Designing a minibinder against ATP synthase subunit delta

The target is ATP synthase subunit delta from Hyphomicrobiales.

Target sequence: MTAGVERDLLGFEALLKESADLNRLVKSPVFSAEEQLNAISALLDKAGISGLAANFMKLAARNRRLFVLPSMIASFRAQVAERRGEQTAEVISASPLSDDHVAALKEALSASTGKTVTVAAHVDPKLLGGLVVKVGSRMIDASLRTKLNSLKFAMKEVG

Starting binder sequence: SREAEKRAYQQRFLALLQRYADLYRELAASSSRRESAEIRDAITYTRIKMVGVLYSYELRFMQ

This is the structural model for those sequences.
């Protein structure tokens, strides 16, 4: 499914959430397929939704299946949300992080992916002077010793 | 180029390591509780920046 189709489907979902009249059009059995098709076609034109997404919605209207669109789009949104998901970062530090430190960490992690990051911070005094962050399956250990050795090795190989 | 990008990340990380070392020297020389607290705060921000650089490097070059 192309990014354009994704944008169009999610845009239509936003209209459904904002408009009781649109929800009634989509869900109510009192409208004929022709009434639904005419109304949805006019809406899609005004919203600038065309191509595959528009054709799909019009086909659903013709076949008296417009009422399933909200659930189908919700399922698609759930799949997109899972793929694009919020990241949870587990953070272990030798001493407590301030709220400002946590905010800075969220920004530093979010900058690389654009994902929203939730931080669960823990203190382990036995963690000798480091900051360990687990994001998804990745573990980032900012202990000076481990990373300095890795960088010294890489620089020696280049030089 | 890809190799130039790798070197840029490595240089940024080395700069953060230098600042980290400088901050610990300042802490050892500090005679004031307020000054020491400010230096410890700067150390923590420097570690956070190091995490950001390492994460970006892993995402771009290590999968």
């Amino acid at each position: 499914m192309t990014a354009g189709v994704e944008r169009d489907l999610l845009g239509f979902e936003a209209l459904l959430k904002e408009s009781a009249d649109l929800n009634r059009l989509v869900k109510s059995p009192v409208f004929s397929a022709e009434e639904q098709l005419n109304a949805i076609s006019a809406l899609l034109d005004k919203a600038g939704i065309s191509g595959l997404a528009a054709n799909f919605m019009k086909l659903a209207a013709r076949n008296r299946r417009l009422f399933v669109l909200p659930s189908m789009i919700a399922s698609f949104r759930a799949q997109v949300a899972e793929r694009r998901g919020e990241q949870t970062a587990e953070v272990i530090s030798a001493s407590p992080l301030s709220d400002d430190h946590v905010a800075a960490l969220k920004e530093a992690l979010s900058a690389s992916t654009g994902k929203t990051v939730t931080v669960a911070a823990h203190v382990d005094p036995k963690l000798l002077g480091g900051l360990v962050v687990k994001v998804g399956s990745r573990m980032i250990d900012a202990s000076l010793r481990t990373k300095l050795n890795s960088l010294k090795f890489a620089m020696k190989e280049v030089g | 180029s890809r190799e130039a990008e790798k070197r840029a990340y490595q240089q940024r990380f080395l700069a953060l390591l230098q600042r980290y070392a400088d901050l610990y020297r300042e802490l050892a020389a500090s005679s004031s509780r307020r000054e020491s607290a400010e230096i410890r705060d700067a150390i923590t921000y420097t570690r956070i920046k190091m995490v950001g650089v390492l994460y970006s490097y892993e995402l771009r070059f290590m999968q």

Every structure and binding outcome here is computed from models of the complex rather than measured.

The first round makes the change Y45H in the binder's second helix, where the tyrosine rests against target H101 and A104. The variant is predicted to engage the target about as tightly as the starting binder, which remains the working design. Histidine keeps H101 but loses A104, so the tyrosine's contact with A104 probably counts for little.

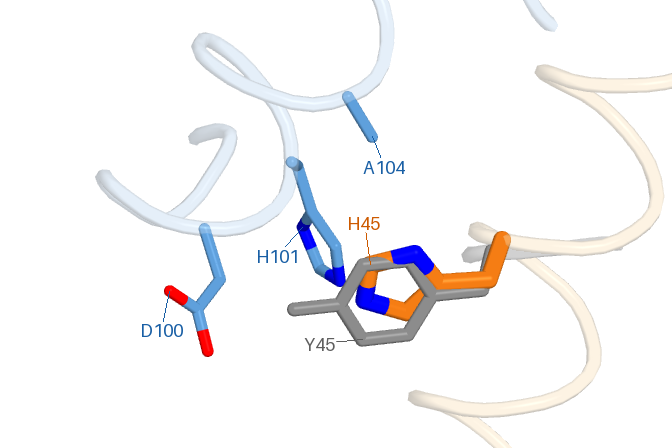
Y45H beside target D100, H101 and A104, with the old side chain in gray, the new one in orange and target residues in blue. In every panel, a dashed line is a polar contact in that particular model; the discussion ignores those that don't recur across predictions.

Next is L59K, near the end of that helix, where the leucine lies against target S112 and R138. With this change the complex is expected to be far less stable, and leucine stays. The variant has no reliable pose to inspect, but a positive charge beside R138 is a plausible cause.

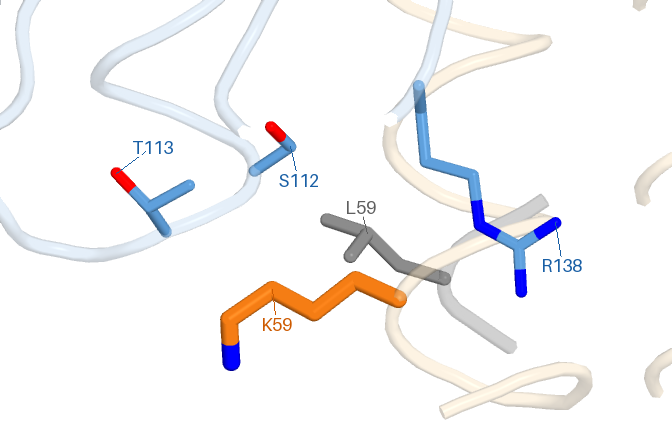
L59K with target S112, T113 and R138.

Round three pairs I48M with Y55R. Binder I48 sits against target H101, A104 and L105, while Y55 hydrogen-bonds to target Q87 and nestles among L109, S112, T113, V135, R138 and I140. Computationally, the pair binds very unfavorably compared with the working design and is dropped. No convincing complex forms in the model. Putting a charge among so many nonpolar groups could be costly, though the methionine may share the blame.

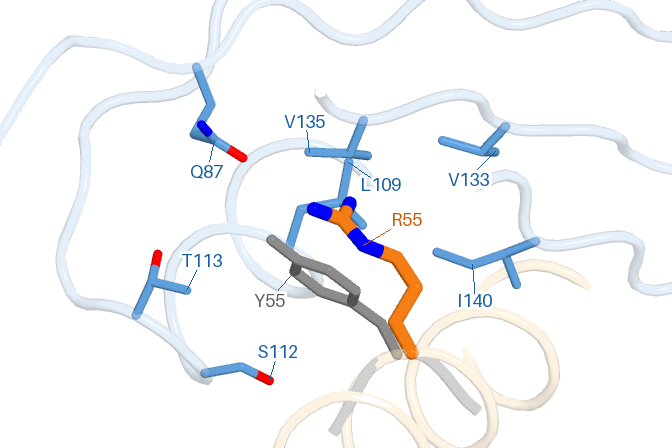
Y55R among target Q87, L109, S112, T113, V133, V135 and I140.

V51I and S56E come together next. The valine touches target L131, V133 and I140, and the serine hydrogen-bonds to target S112. The predicted effect on affinity is detrimental, so neither is kept. The binder's placement becomes uncertain. Both replacements are larger, and either might crowd a close-fitting surface.

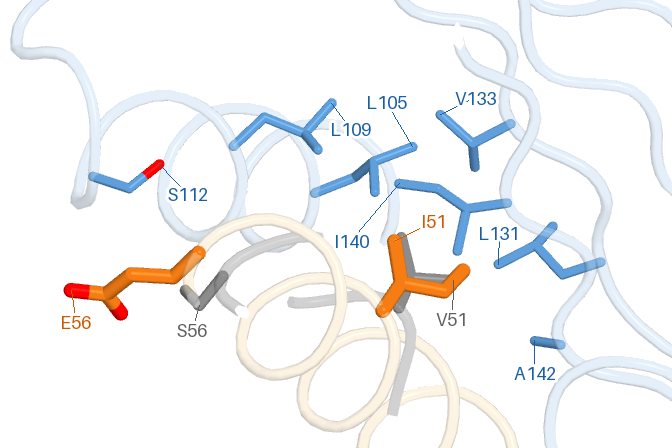
V51I and S56E with target L105, L109, S112, L131, V133 and I140.

Round five tries E58Q, at a glutamate that only grazes target R138, M139 and I140. Put simply, the model has this binder sticking more tightly, and E58Q enters the working design. Q58 hydrogen-bonds to the backbone of target M139, and the backbones of binder Q58 and M62 both bond to target R138. An amide can donate a hydrogen bond where a carboxylate cannot, which may let it settle against this target strand.

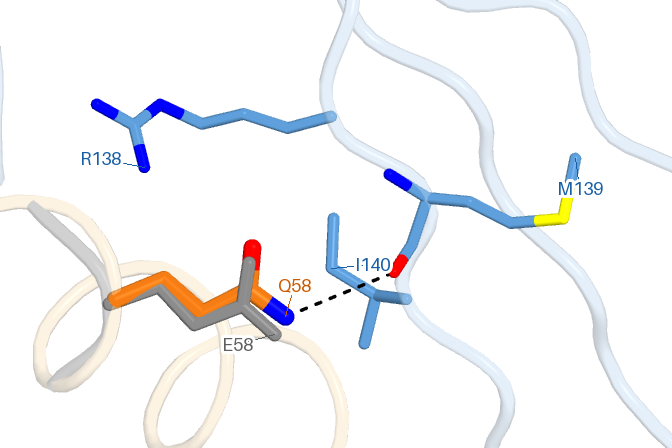
E58Q alongside target R138, M139 and I140.

Round six combines F13Y and Y45F. In the working design, F13 on the first helix has no persistent partner, and Y45 leans on target H101 and A104. With both changes the modeled complex seems more tightly bound, and both are carried forward. Y13 meets target S150, while F45 adds target D100 to the tyrosine's contacts. Either could supply the gain, and this round cannot separate them.

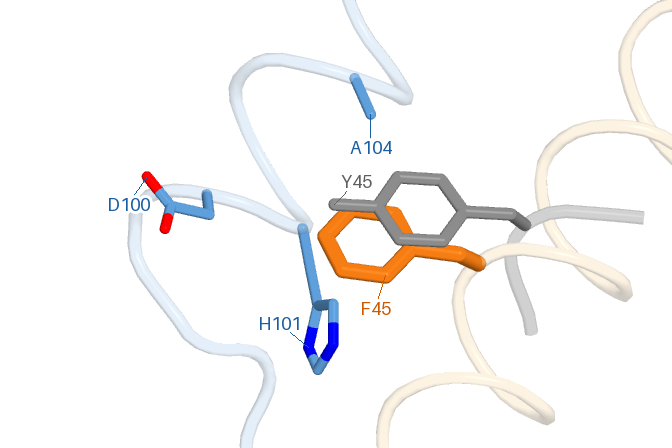
Y45F against target D100, H101 and A104.

Y24I then replaces a first-helix tyrosine that just brushes target G129. The binder bearing it is predicted to hold the target about as tightly as the working design does, so Y24 stays. Isoleucine finds no lasting contact, and there was apparently little to lose.

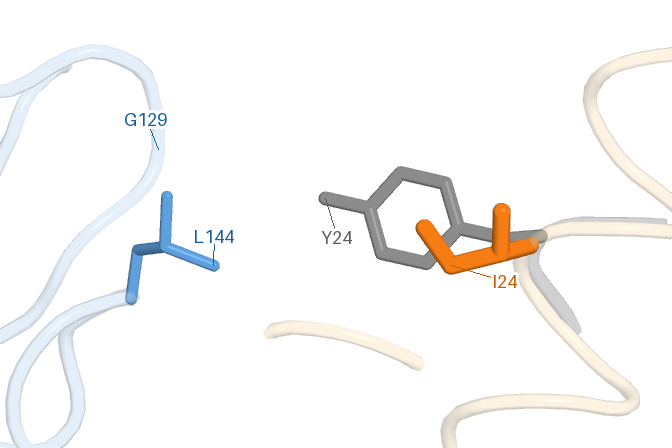
Y24I near target G129 and L144.

Round eight takes the same lightly engaged tyrosine, as Y24F, together with L59Q, at a leucine now resting on target R138. If the binder acquires both, the complex is expected to be less stable, and they are set aside. F24 makes no steady contact, and Q59 hydrogen-bonds to R138. Given the earlier results with Y24I and L59K, losing the leucine is the likelier cause, despite the new bond, though it is not isolated here.

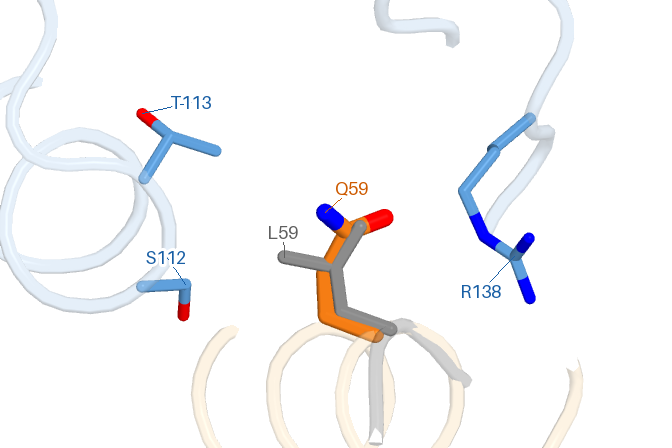
L59Q with target S112, T113 and R138.

Next, L17F alters a first-helix leucine that touches target L151. In the calculation it binds comparably to the working design and is not adopted. The ring lies against target K147 instead, which looks like an even trade of one contact for another.

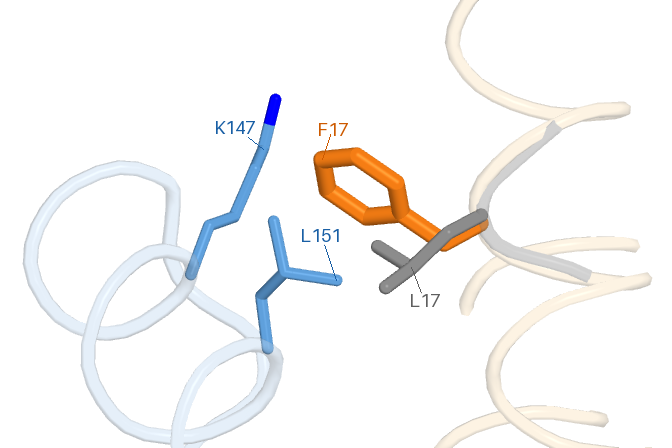
L17F near target K147 and L151.

Round ten is Q10I, where the glutamine scarcely reaches target A154. No real effect on affinity is expected, and Q10 remains. Isoleucine reaches A154 no better, so its nonpolar surface probably goes unused. Elsewhere, the hydrogen bond from binder Y55 to target Q87, which comes and goes between models, reappears.

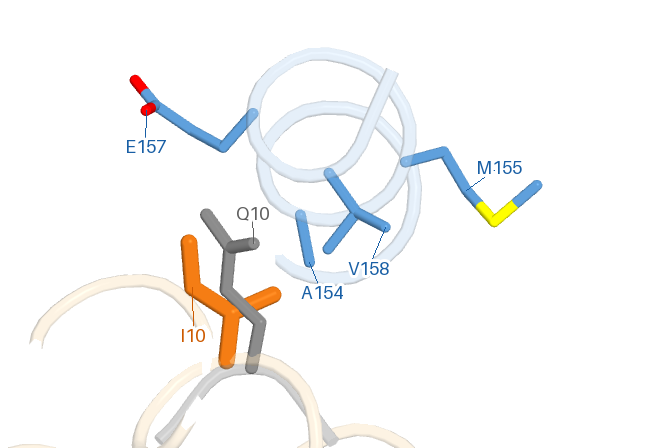
Q10I with target A154, M155, E157 and V158.

Y55M follows, at a ring currently surrounded by target L109, V135, R138 and I140. In short, this binder is predicted to stick much as before, and the working design keeps tyrosine. Methionine holds the same neighbors and adds target S112, which also bonds to the backbone of binder G52. That suggests the site cares more about being filled with nonpolar bulk than about a ring or a hydroxyl.

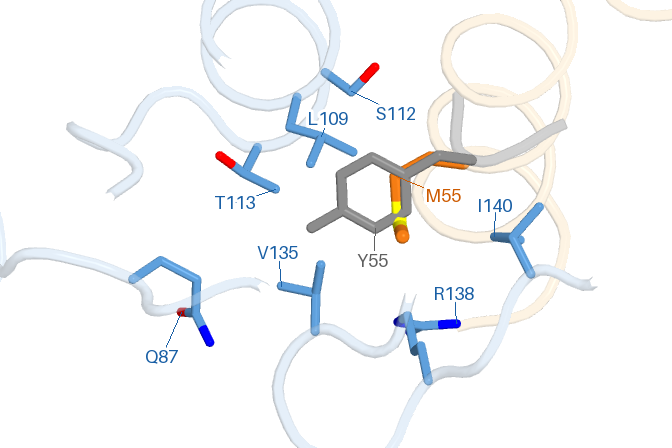
Y55M among target Q87, L109, S112, T113, V135, R138 and I140.

Round twelve makes R47T in the second helix. The arginine runs along the target loop of G129, G130 and L131, hydrogen-bonding to the G129 backbone. With threonine, the computed complex appears more tightly bound, and R47T joins the working design. T47 gives up G129 but still touches G130 and L131. Binder M50 now reaches target K147 and Y55 bonds to target Q87, although V51 loses target L131. A short side chain may let the helix seat more comfortably against the loop.

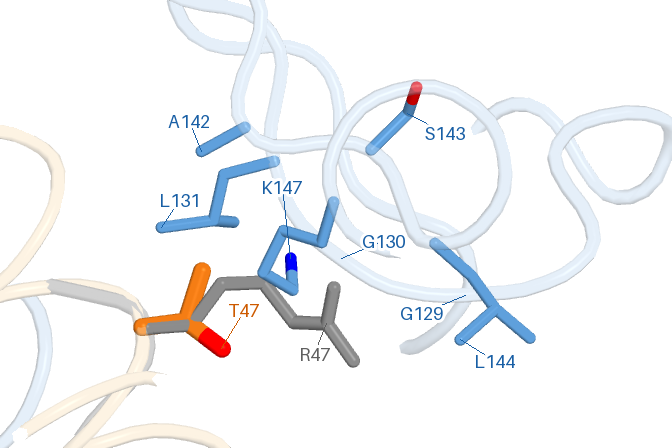
R47T with target G129, G130, L131, A142, S143, L144 and K147.

K6H changes a lysine near the binder's N terminus that has no regular contact with the target. The variant is predicted to engage about as tightly as the working design, which is left alone. Histidine finds no partner either, as one would expect outside the interface. The model loses the bond from binder S56 to target S112 and the packing of Q58 against target R138, without evident cost.

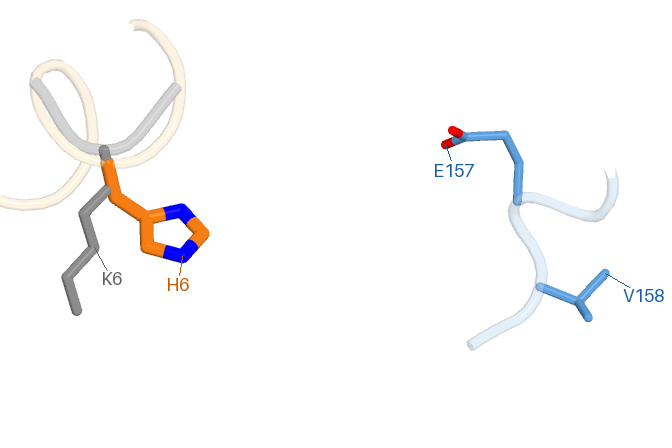
K6H with target E157 and V158.

Round fourteen couples F45W with I48V. Both face one target helix, F45 covering its D100, H101 and A104, and I48 its H101, A104 and L105. Once the binder takes on both, the modeled complex is far less stable, and the pair is discarded. Tryptophan retains the phenylalanine's partners, whereas valine no longer reaches H101. Looser packing at 48 is a reasonable suspect, but the bulk of tryptophan could also matter.

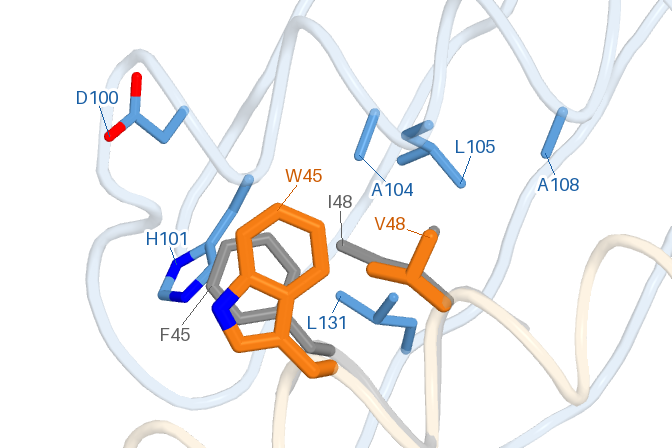
F45W and I48V with target D100, H101, A104, L105, A108 and L131.

Then comes D41L, at an aspartate that hydrogen-bonds to target H101. The computed effect on affinity is strongly detrimental, so D41 is retained. The model cannot place this variant with confidence. Leucine's side chain cannot make that hydrogen bond, which suggests that a polar partner for H101 helps anchor this end of the helix.

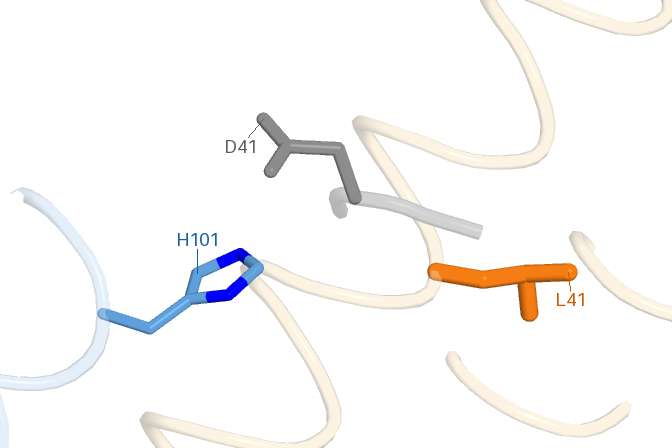
D41L beside target H101.

Round sixteen tries I48S alone, at the isoleucine set against target H101, A104 and L105. Simply put, the binder is predicted to stick far less tightly, and the change is rejected. Serine still touches A104 and L105 but, like valine, loses H101. A small polar group probably leaves this largely nonpolar spot underfilled, and here the loss can be assigned to position 48.

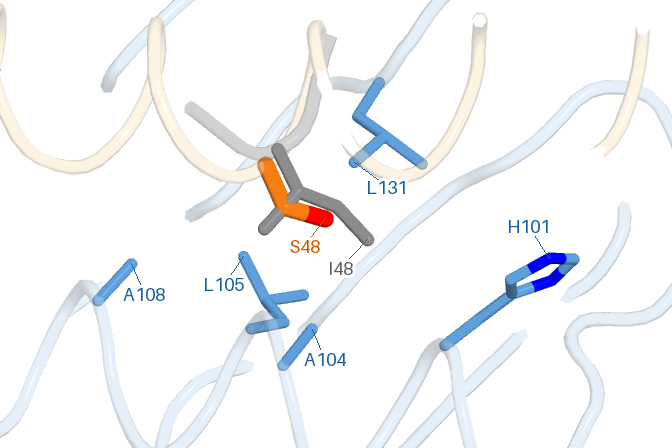
I48S with target H101, A104, L105, A108 and L131.

Back on the first helix, Y20R replaces a tyrosine that lies against target L144 and K147 and hydrogen-bonds to the latter. With arginine, the predicted complex looks more tightly bound, and the working design takes it up. R20 hydrogen-bonds to the backbone of target A142. Binder V51 regains target L131, while M50 lets go of target K147. The long, flexible donor seems well suited to reaching a backbone carbonyl in this loop.

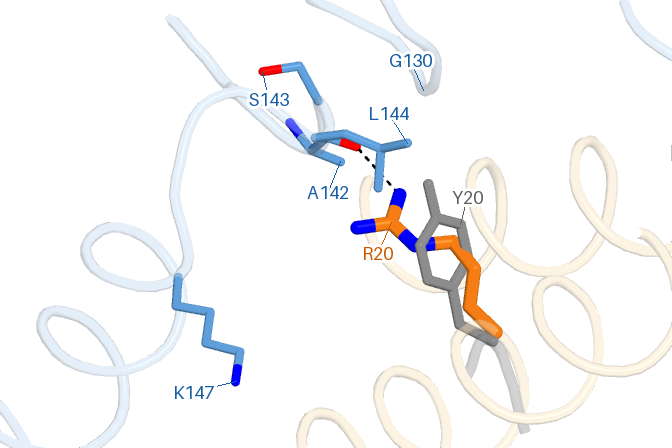
Y20R with target G130, A142, S143, L144 and K147.

Round eighteen joins I48W and V51Y. The isoleucine still meets target H101, A104 and L105, and the valine target L131, V133 and I140. Computationally, the variant compares very unfavorably with the working design and goes no further. It yields no trustworthy pose. Two large rings a helical turn apart probably overfill the center of the interface, though their separate effects are unknown.

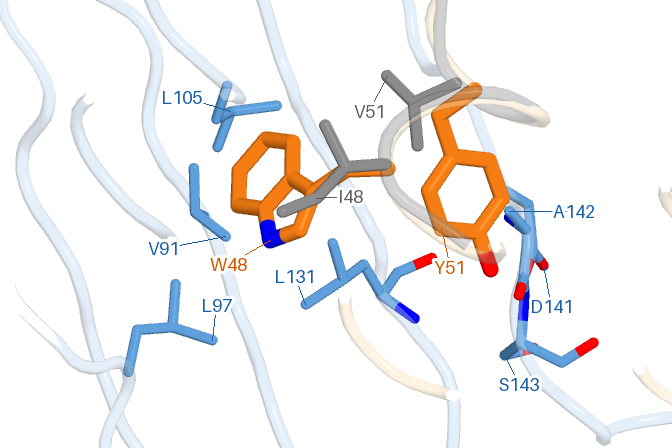
I48W and V51Y with target V91, L97, L105, L131, D141, A142 and S143.

Y13F removes the hydroxyl from a tyrosine resting on target S150. Essentially no effect on affinity is predicted, and Y13 stays. Phenylalanine keeps S150 and adds target F153, while binder Q10 and L14 pick up target F153 and A154, respectively. The hydroxyl thus looks dispensable, which points to Y45F as the useful half of round six, although the binder has changed since then.

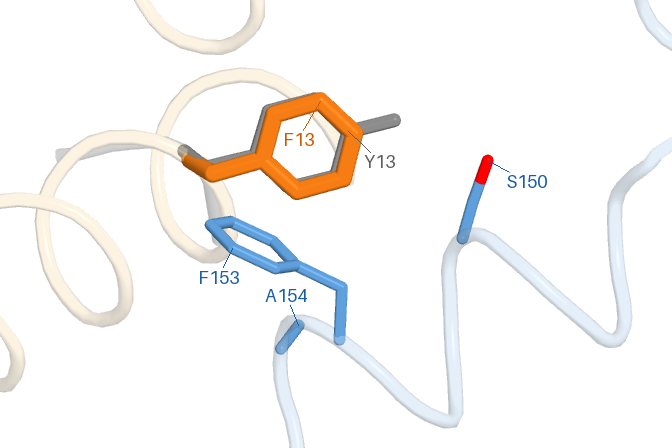
Y13F beside target S150, F153 and A154.

The best design overall carries F13Y, Y20R, Y45F, R47T and E58Q. Its modeled interface is confident, and it is predicted to bind far better than the starting binder.

Final binder sequence: SREAEKRAYQQRYLALLQRRADLYRELAASSSRRESAEIRDAITFTTIKMVGVLYSYQLRFMQ

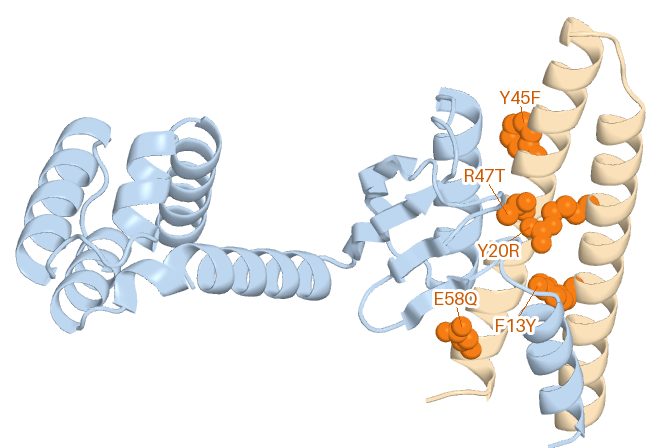
The whole final complex, with the target in pale blue, the binder in pale orange and side chains that differ from the start as orange spheres.

The predictions favor a binder whose second helix presents a closely fitted nonpolar face. I48 sits against target H101, A104 and L105, V51 against target L131, V133 and I140, and tyrosine or methionine at 55 fills the site around target L109, V135 and I140. Phenylalanine at 45 and leucine at 59 flank this core, and threonine is preferred to arginine at 47. Around it, the models favor well-placed polar groups: aspartate at 41 for target H101, glutamine at 58 for the strand at target R138 and M139, and arginine at 20 for the backbone of target A142. Binder positions 6, 10, 13, 17 and 24 seem indifferent to the single changes tried.

The predictions argue most directly against serine at 48, leucine at 41 and lysine at 59. On the weaker evidence of paired changes, they also discourage resizing I48 or V51, placing a charge at 55 or 56, and making position 59 polar.